# A nanobody against a ribonuclease P protein

The target is the protein component of ribonuclease P, the enzyme that trims precursor tRNA, from Candidatus Giovannonibacteria. Its site spans helix, strand and loop, mixing hydrophobic side chains with lysines and arginines.

Target sequence: MLPSKFRLKGAQKPLIFQRARTYASKLFLLRLGQLSPGEESKFAFVVGSKKVKKAVVRNKIKRRAREIIRKKLPFIKKGNFAIFIFTADCAKATFKDMEGEICAALEKAKLV

Starting nanobody: QVQLVESGGGSVQAGGSLRLSCVASGDISYINEAGWFRQAPGKEREGVAALIVSVDIAYYADSVKGRFTVSLDNAKNTVYLQMNSLKPEDTALYYCAAVTIRVRIGSEAETNKYWGQGTQVTVSA

Computed backbone of the complex, before any changes:
């Protein structure tokens, strides 16, 4: 379970309205931007309902992603927001596949 | 390159409706987001509404929620802004904008923003 202080509220603000970098993975796009210096980094997890139609599947993806991020929290730098936008391919991914891709993205984005 | 051309602006009395159109041309296959901004005289440009195409999610500024609707017609490469219950405060130059994302797996995506020239909306009391 990811504590609420690390959850980004109102997180689906479009890239068009904000300064954010985008990193691409096989399983998701990662939107990365800045919060106030010293503020805890915050995370959001988005799965499109047209691409992944069953709510049970969408919630499974989000739950796995939250757990992976929770494990990495001690290593994550402060002052960032990160929005994971998962592709339909993620519905068929294993937990290990998701973990590998998320951890690689955190390294590439220099969040860890 | 992406070109964006707005149309549908004009004058209307308070309570009225207008529909803005934004036709996209050029390298449009990479458009991931499209939306609308506005700028009133003496004010900063503000985001109004946008569609995130990849996840089919629309976003609205609080000041327009429930009154404005953004939509996309893929066949015409056109983004619409339906504006209902217009108020004098909605008077502004309205701009279409789009973001392209060119993905390379395992690296930072190339993003570019494109703007139209704007269409004037004037709402009289």
């Amino acid at each position: 379970m990811l504590p609420s202080k690390f959850r980004l509220k109102g997180a689906q603000k479009p890239l068009i309205f904000q300064r954010a970098r985008t990193y691409a993975s096989k399983l998701f796009l990662l939107r990365l931007g800045q919060l106030s210096p010293g503020e805890e980094s915050k995370f959001a997890f988005v799965v499109g309902s047209k691409k992944v139609k069953k709510a049970v599947v969408r919630n499974k993806i989000k739950r796995r992603a939250r757990e992976i991020i929770r494990k990495k929290l001690p290593f994550i730098k402060k002052g960032n927001f990160a929005i994971f936008i998962f592709t339909a391919d993620c519905a068929k991914a294993t937990f290990k596949d998701m973990e590998g891709e998320i951890c690689a993205a955190l390294e590439k984005a220099k969040l860890v | 390159q992406v070109q964006l051309v707005e149309s549908g602006g004009g004058s209307v009395q308070a309570g009225g409706s207008l529909r803005l159109s934004c036709v996209a041309s050029g390298d449009i296959s990479y458009i991931n987001e499209a939306g609308w901004f506005r700028q009133a005289p003496g004010k900063e440009r503000e985001g109004v509404a946008a569609l995130i195409v990849s996840v089919d999610i629309a976003y609205y500024a609080d000041s327009v929620k429930g009154r404005f609707t953004v939509s996309l017609d893929n066949a015409k490469n056109t983004v619409y802004l339906q504006m209902n219950s217009l108020k004098p405060e909605d008077t502004a130059l309205y701009y279409c904008a789009a973001v392209t994302i060119r993905v390379r797996i395992g690296s930072e995506a190339e993003t570019n923003k494109y703007w139209g020239q704007g269409t004037q909306v004037t709402v009289s009391a």

All structures and outcomes here come from computation, not experiment. Numbering runs sequentially along each chain, without an antibody scheme. Changed residues belong to the binder, and the residues they touch belong to the target. Each variant is built on and compared with the current lead, initially the starting nanobody.

## The CDR loops at the site

Problem: Asp56 in CDR2 forms a salt bridge with target Lys50. Is Asp56 to Asn likely to strengthen binding?

Solution: No, it is predicted to be about neutral, and Asp stays. Asn only grazes Lys50, so the salt bridge appears to contribute little.

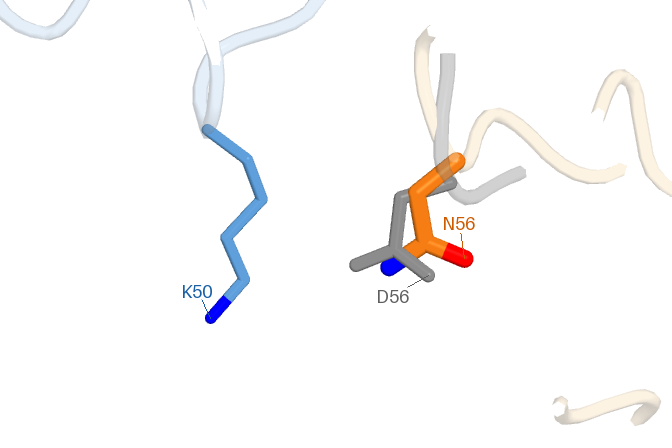
Asp56 to Asn beside Lys50, with the old side chain gray, the new one orange and target residues blue. Only one of the repeated predictions is pictured each time, with dashes for its possible hydrogen bonds; the description keeps to bonds found in a majority of the models.

Problem: Glu33 in CDR1 touches Pro14 and Leu15, hydrogen-bonds to the Leu15 and Ile16 backbone, and pairs with Arg31. Val103 in CDR3 rests on Ala24. Would Glu33 to Asn with Val103 to Ile be a gain or a loss?

Solution: A predicted gain, and this variant becomes the lead. Asn keeps the backbone bonds without the salt bridge, while Ile also reaches Leu29. A neutral amide may suit backbone partners better, but this pair alone cannot assign credit.

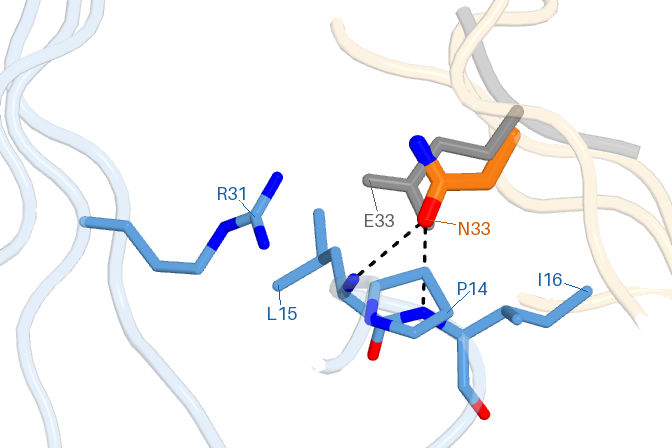
Glu33 to Asn with target Pro14, Leu15, Ile16 and Arg31.

Problem: Val55 in CDR2 lightly touches Gly48 and Ile85, and Ile105 in CDR3 lies against Ser25 and Lys26. Which way does affinity shift with Val55 to Trp and Ile105 to Glu?

Solution: Predicted affinity drops sharply, and the lead stands. The complex cannot be placed reliably, so the bulky ring, the new charge or both could be responsible.

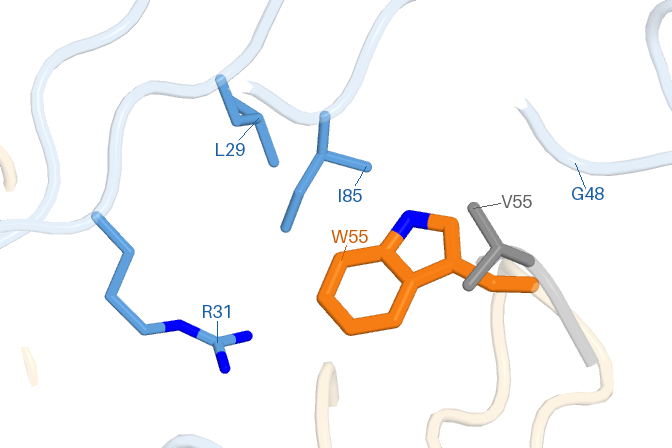
Val55 to Trp, superimposed on the earlier pose, with target Leu29, Arg31, Gly48 and Ile85.

## The CDR3 strand and neighbouring contacts

Problem: The backbone of Gly106 hydrogen-bonds to target Tyr23, Lys108 and the Ala24 backbone. What consequence does Gly106 to Val have?

Solution: Modelled binding weakens, so Gly stays. Val makes no lasting contact, and the binder shifts, costing Asn33 its backbone bonds. A branched side chain probably cannot accommodate the close approach or backbone shape that glycine allows.

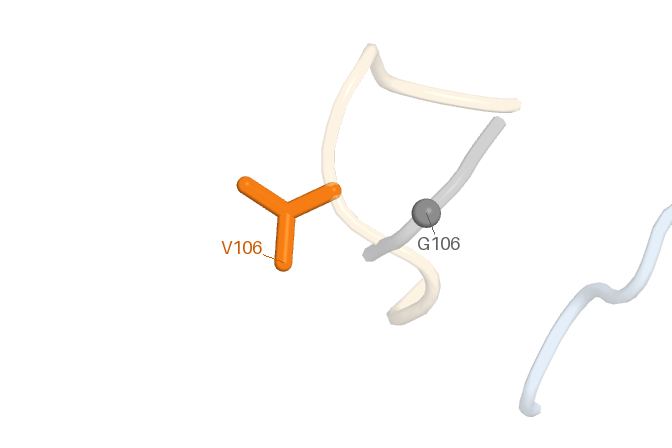
Gly106 to Val with the designs superimposed and no target residue near enough to draw.

Problem: Tyr59 in CDR2 covers Lys13, Pro14 and Phe17, while Ser107 pairs backbone to backbone with Ala24. How would Tyr59 to Val with Ser107 to Arg change engagement?

Solution: Predicted engagement is about unchanged, and neither change is kept. The pose shifts, but Val still touches Pro14 and Phe17, trading Lys13 for Gln12. Arg retains the Ala24 bond, plausibly because it needs only the main chain.

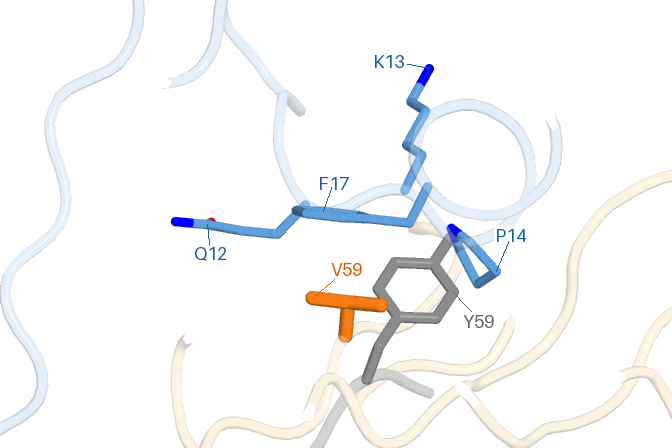
Tyr59 to Val with target Gln12, Lys13, Pro14 and Phe17.

Problem: Asp56 pairs with Lys50, and Val99 in CDR3 sits against Leu15 and Ile16. Is Asp56 to Pro with Val99 to Thr likely to strengthen binding?

Solution: No, it probably weakens it, and the lead stands. Pro loses Lys50, and Thr only brushes Ile16. Since Asn56 is tolerated without the salt bridge, likelier causes are proline's rigidity or a hydroxyl among hydrophobic neighbours.

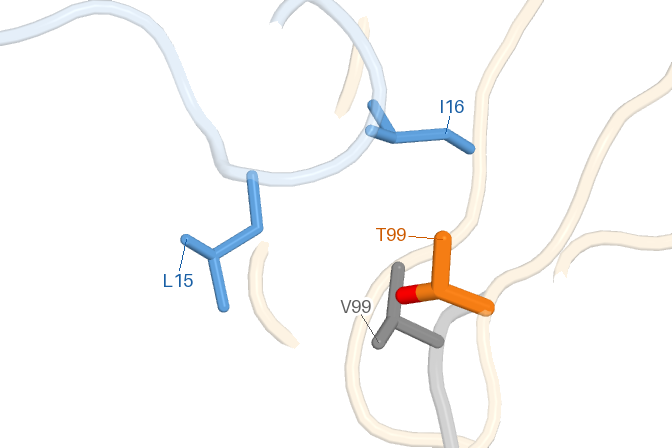
Val99 to Thr with target Leu15 and Ile16.

Problem: Ile103 touches Ala24 and Leu29. Would Ile103 to Val be a gain or a loss?

Solution: A predicted gain, giving a new lead. Val touches only Ala24, and the binder resettles: Asn33 exchanges its backbone bonds for a hydrogen bond to Arg31 and contact with Phe17, while binder Ile52 reaches Ile85. The smaller residue may permit this seating. Asn33 is now the only difference from the start, so it accounts for the improvement so far.

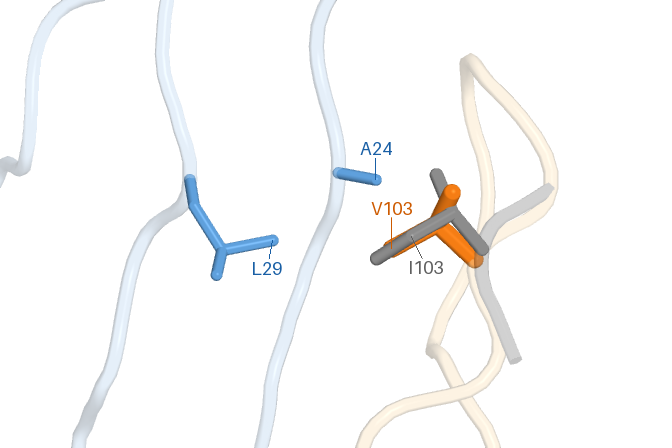
Ile103 to Val with target Ala24 and Leu29.

## Along CDR2 and CDR3

Problem: Val55 now nestles against Gly48 and Ile85. In which direction does Val55 to Met move affinity?

Solution: Steeply downward in the prediction, so Val stays. Met keeps Ile85 but trades Gly48 for Lys51. Together with the Trp variant, this suggests that the spot suits a compact side chain.

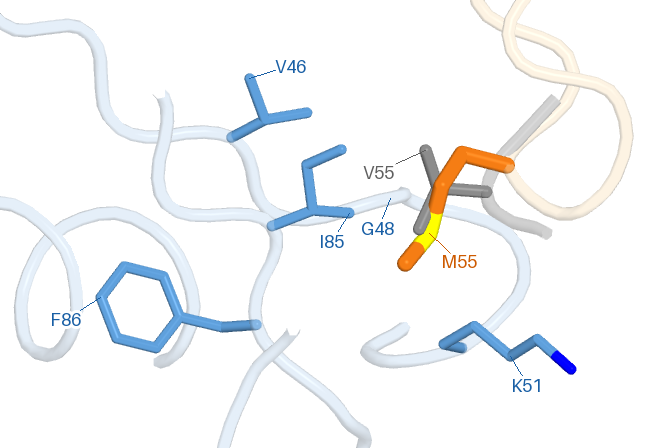
Val55 to Met with target Val46, Gly48, Lys51, Ile85 and Phe86.

Problem: In CDR3, Glu108 forms a salt bridge with Arg21, and Lys113 hydrogen-bonds to the Phe17 backbone. What follows from Glu108 to Tyr with Lys113 to Tyr?

Solution: Binding is predicted to weaken, and both are dropped. Tyr108 hydrogen-bonds to target Arg21 and the backbone of target Lys108, and touches Tyr23. Tyr113 meets Phe17 and bonds to the Ala20 backbone. These contacts may not repay the lost salt bridge, though either change could be responsible.

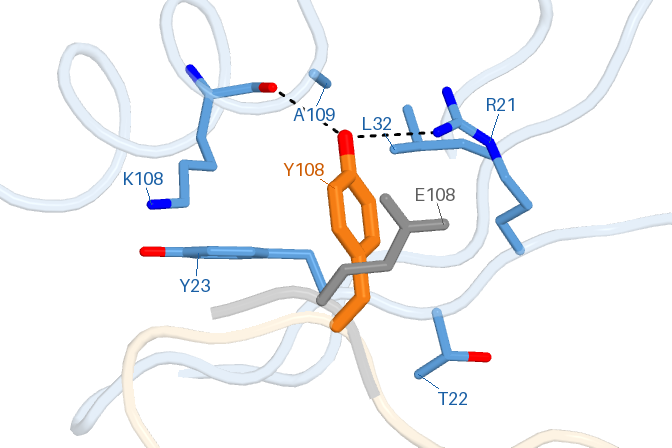
Glu108 to Tyr with target Arg21, Thr22, Tyr23, Leu32, Lys108 and Ala109.

Problem: Thr111 in CDR3 hydrogen-bonds to Thr22. How would Thr111 to Asn alter engagement?

Solution: It greatly weakens modelled engagement, so Thr stays. Asn still bonds to Thr22, leaving the contacts unable to explain the drop. Threonine's branched shape may help support the loop.

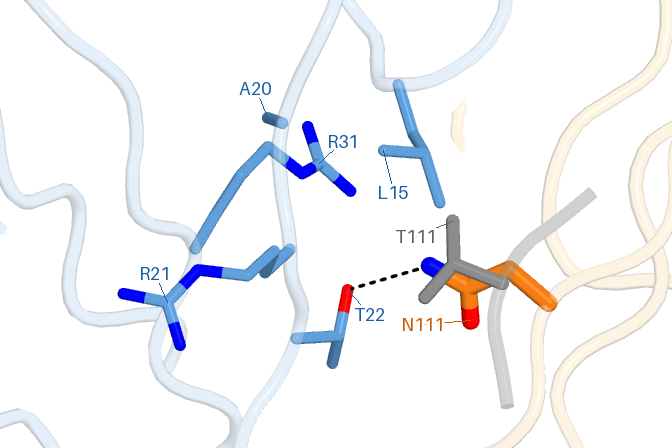
Thr111 to Asn with target Leu15, Ala20, Arg21, Thr22 and Arg31.

Problem: Ser107 makes a main-chain hydrogen bond with Ala24. Is Ser107 to His likely to strengthen binding?

Solution: Yes, likely, and His joins the lead. The same bond persists, as it does with Arg, and no new contact accounts for the gain.

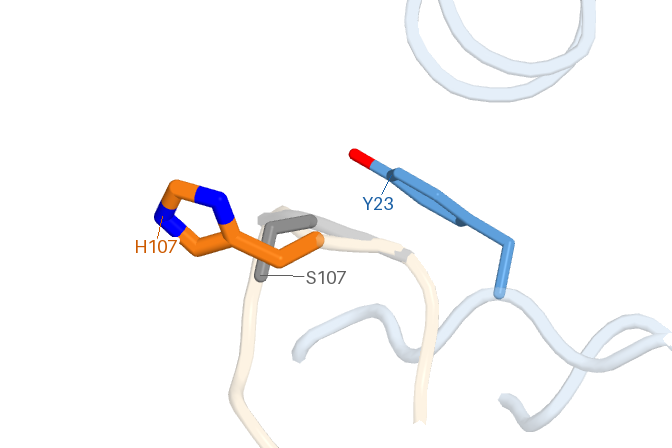
Ser107 to His beside target Tyr23.

Problem: Tyr59 lies across Gly10, Lys13, Pro14 and Phe17. Would Tyr59 to Lys be a gain or a loss?

Solution: A large predicted loss, so Tyr stays. Lys touches only Gln12, and the bonds from binder Gly106 to Tyr23 and binder Thr111 to Thr22 disappear. Given the tolerated Val variant, this helix seems to want nonpolar cover, and a positive charge near Lys13 may be unwelcome.

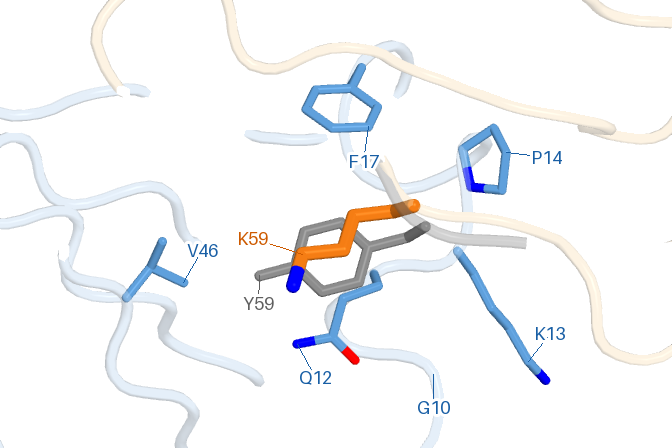
Tyr59 to Lys with target Gly10, Gln12, Lys13, Pro14, Phe17 and Val46.

Problem: The backbone of Ala98 in CDR3 bonds to Gln18, and Glu108 pairs with Arg21. Where does affinity go with Ala98 to Val and Glu108 to Arg?

Solution: Far downward, by prediction, and the lead stands. Val loses the bond and merely skims Phe17. Arg touches Arg21 and Tyr23, replacing a salt bridge with like charges. That echoes the Tyr108 variant, although neither isolates position 108.

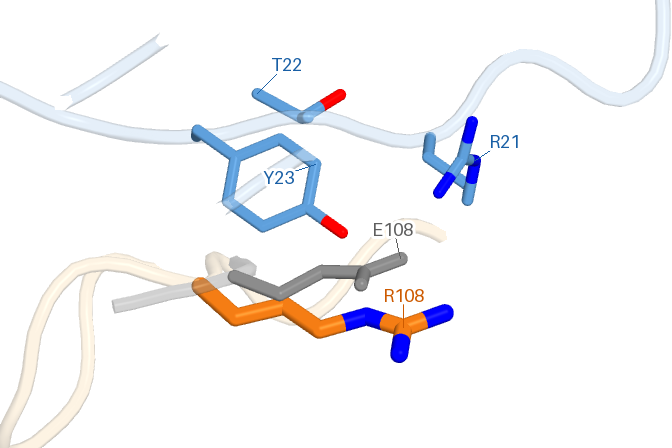
Glu108 to Arg with target Arg21, Thr22 and Tyr23.

## Around the target's Phe17 and Ile85

Problem: Ile52 in CDR2 touches Phe17 and Ile85. Lys113 now lies against Gln18 and Arg19, bonding to the latter's backbone. What does Ile52 to Phe with Lys113 to Val do to binding?

Solution: Computed binding strengthens, and both enter the lead. Phe spans Lys13, Ile16, Ile83 and Ile85, while Val113 and framework Phe37 meet target Phe17. Fuller hydrophobic packing is a plausible reason, as is removing a positive charge beside Arg19, but the two contributions cannot be separated.

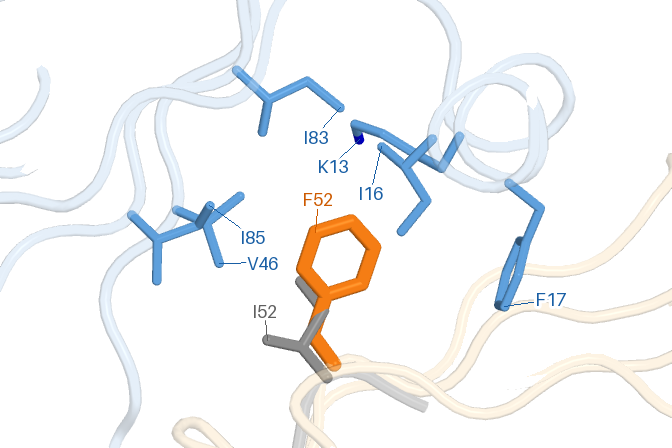
Ile52 to Phe with target Lys13, Ile16, Phe17, Val46, Ile83 and Ile85.

Problem: Asn33 touches Ile16 and Phe17 and hydrogen-bonds to Arg31. Ile57 in CDR2 grazes Val46, Val47 and Gly48. How would Asn33 to Asp with Ile57 to Glu affect engagement?

Solution: Predicted engagement weakens, so neither is kept. Asp forms a salt bridge with Arg31, and Glu settles against Val46 and Gly48. Both charges have nonpolar neighbours, where shedding water may be costly. This fits the earlier preference for Asn over Glu at 33, though Glu57 could be the cause.

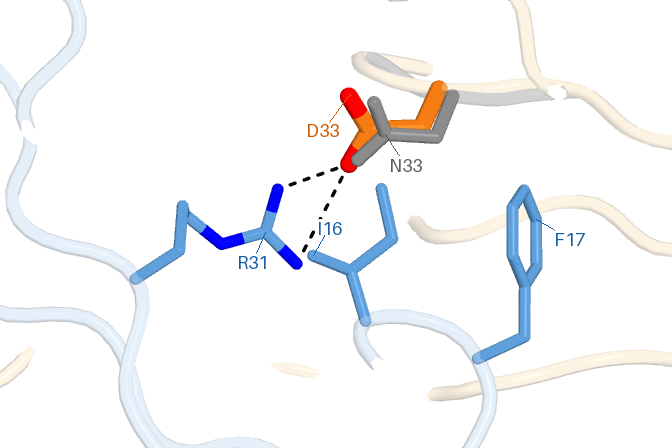
Asn33 to Asp with target Ile16, Phe17 and Arg31.

Problem: Val55 still rests on Gly48 and Ile85. Is Val55 to Pro likely to strengthen binding?

Solution: No, it probably weakens it greatly, and Val stays. Pro keeps both contacts and adds Val46, but binder Phe52 loses Lys13 and binder Tyr59 loses Gly10. Compactness alone seems insufficient, perhaps because proline distorts CDR2.

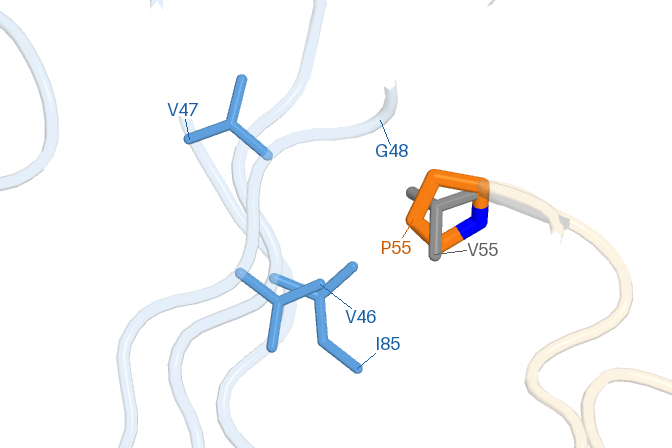
Val55 to Pro with target Val46, Val47, Gly48 and Ile85.

Problem: Ala50 in CDR2 touches Pro14. Would Ala50 to Asp be a gain or a loss?

Solution: A large predicted loss, so Ala stays. Asp lies against Pro14 and Phe17, probably burying a charge with no partner.

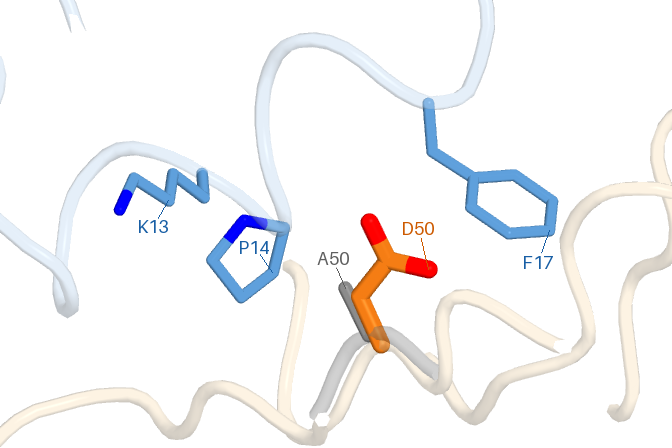
Ala50 to Asp with target Lys13, Pro14 and Phe17.

## What the target wants

The best design carries Glu33 to Asn, Ile52 to Phe, Ser107 to His and Lys113 to Val. It is predicted to bind far better than the start, with a confidently modelled interface.

Final nanobody: QVQLVESGGGSVQAGGSLRLSCVASGDISYINNAGWFRQAPGKEREGVAALFVSVDIAYYADSVKGRFTVSLDNAKNTVYLQMNSLKPEDTALYYCAAVTIRVRIGHEAETNVYWGQGTQVTVSA

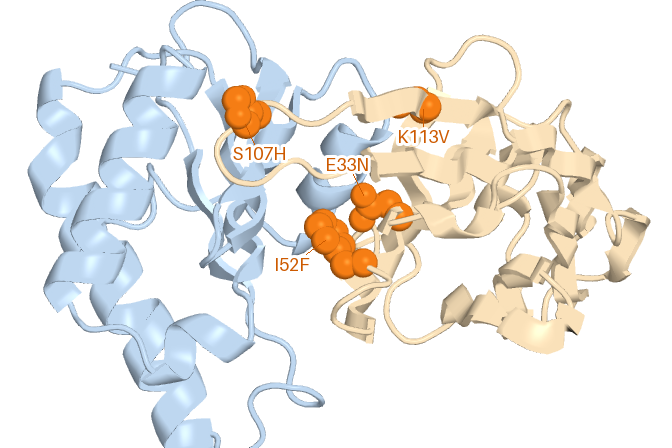
The final complex, target pale blue and binder pale orange, with side chains that differ from the start as orange spheres.

The predictions favor hydrophobic cover for the target's helix and adjoining strands. Binder Phe37, Ala97, Val99, Val113 and Trp115 surround target Phe17, while Phe52 bridges Ile16, Ile83 and Ile85. They favor small Ala50 against Pro14, Val55 against Gly48 and Ile85, Tyr59 along the helix, and neutral Asn33 beside Arg31.

Along the target strand holding Thr22 and Ala24, they favor backbone pairing through binder Gly106, His107 and Ala109, supported by Val103 and Thr111. Acidic Glu108 appears worth keeping opposite Arg21, whereas the charge on Asp56 seems dispensable.

They disfavor Asp at binder position 50, Lys at 59, longer side chains or proline at 55, Val at 106 and Asn at 111. Although this target is rich in positive charge, the predictions favor keeping acids away from its hydrophobic patch.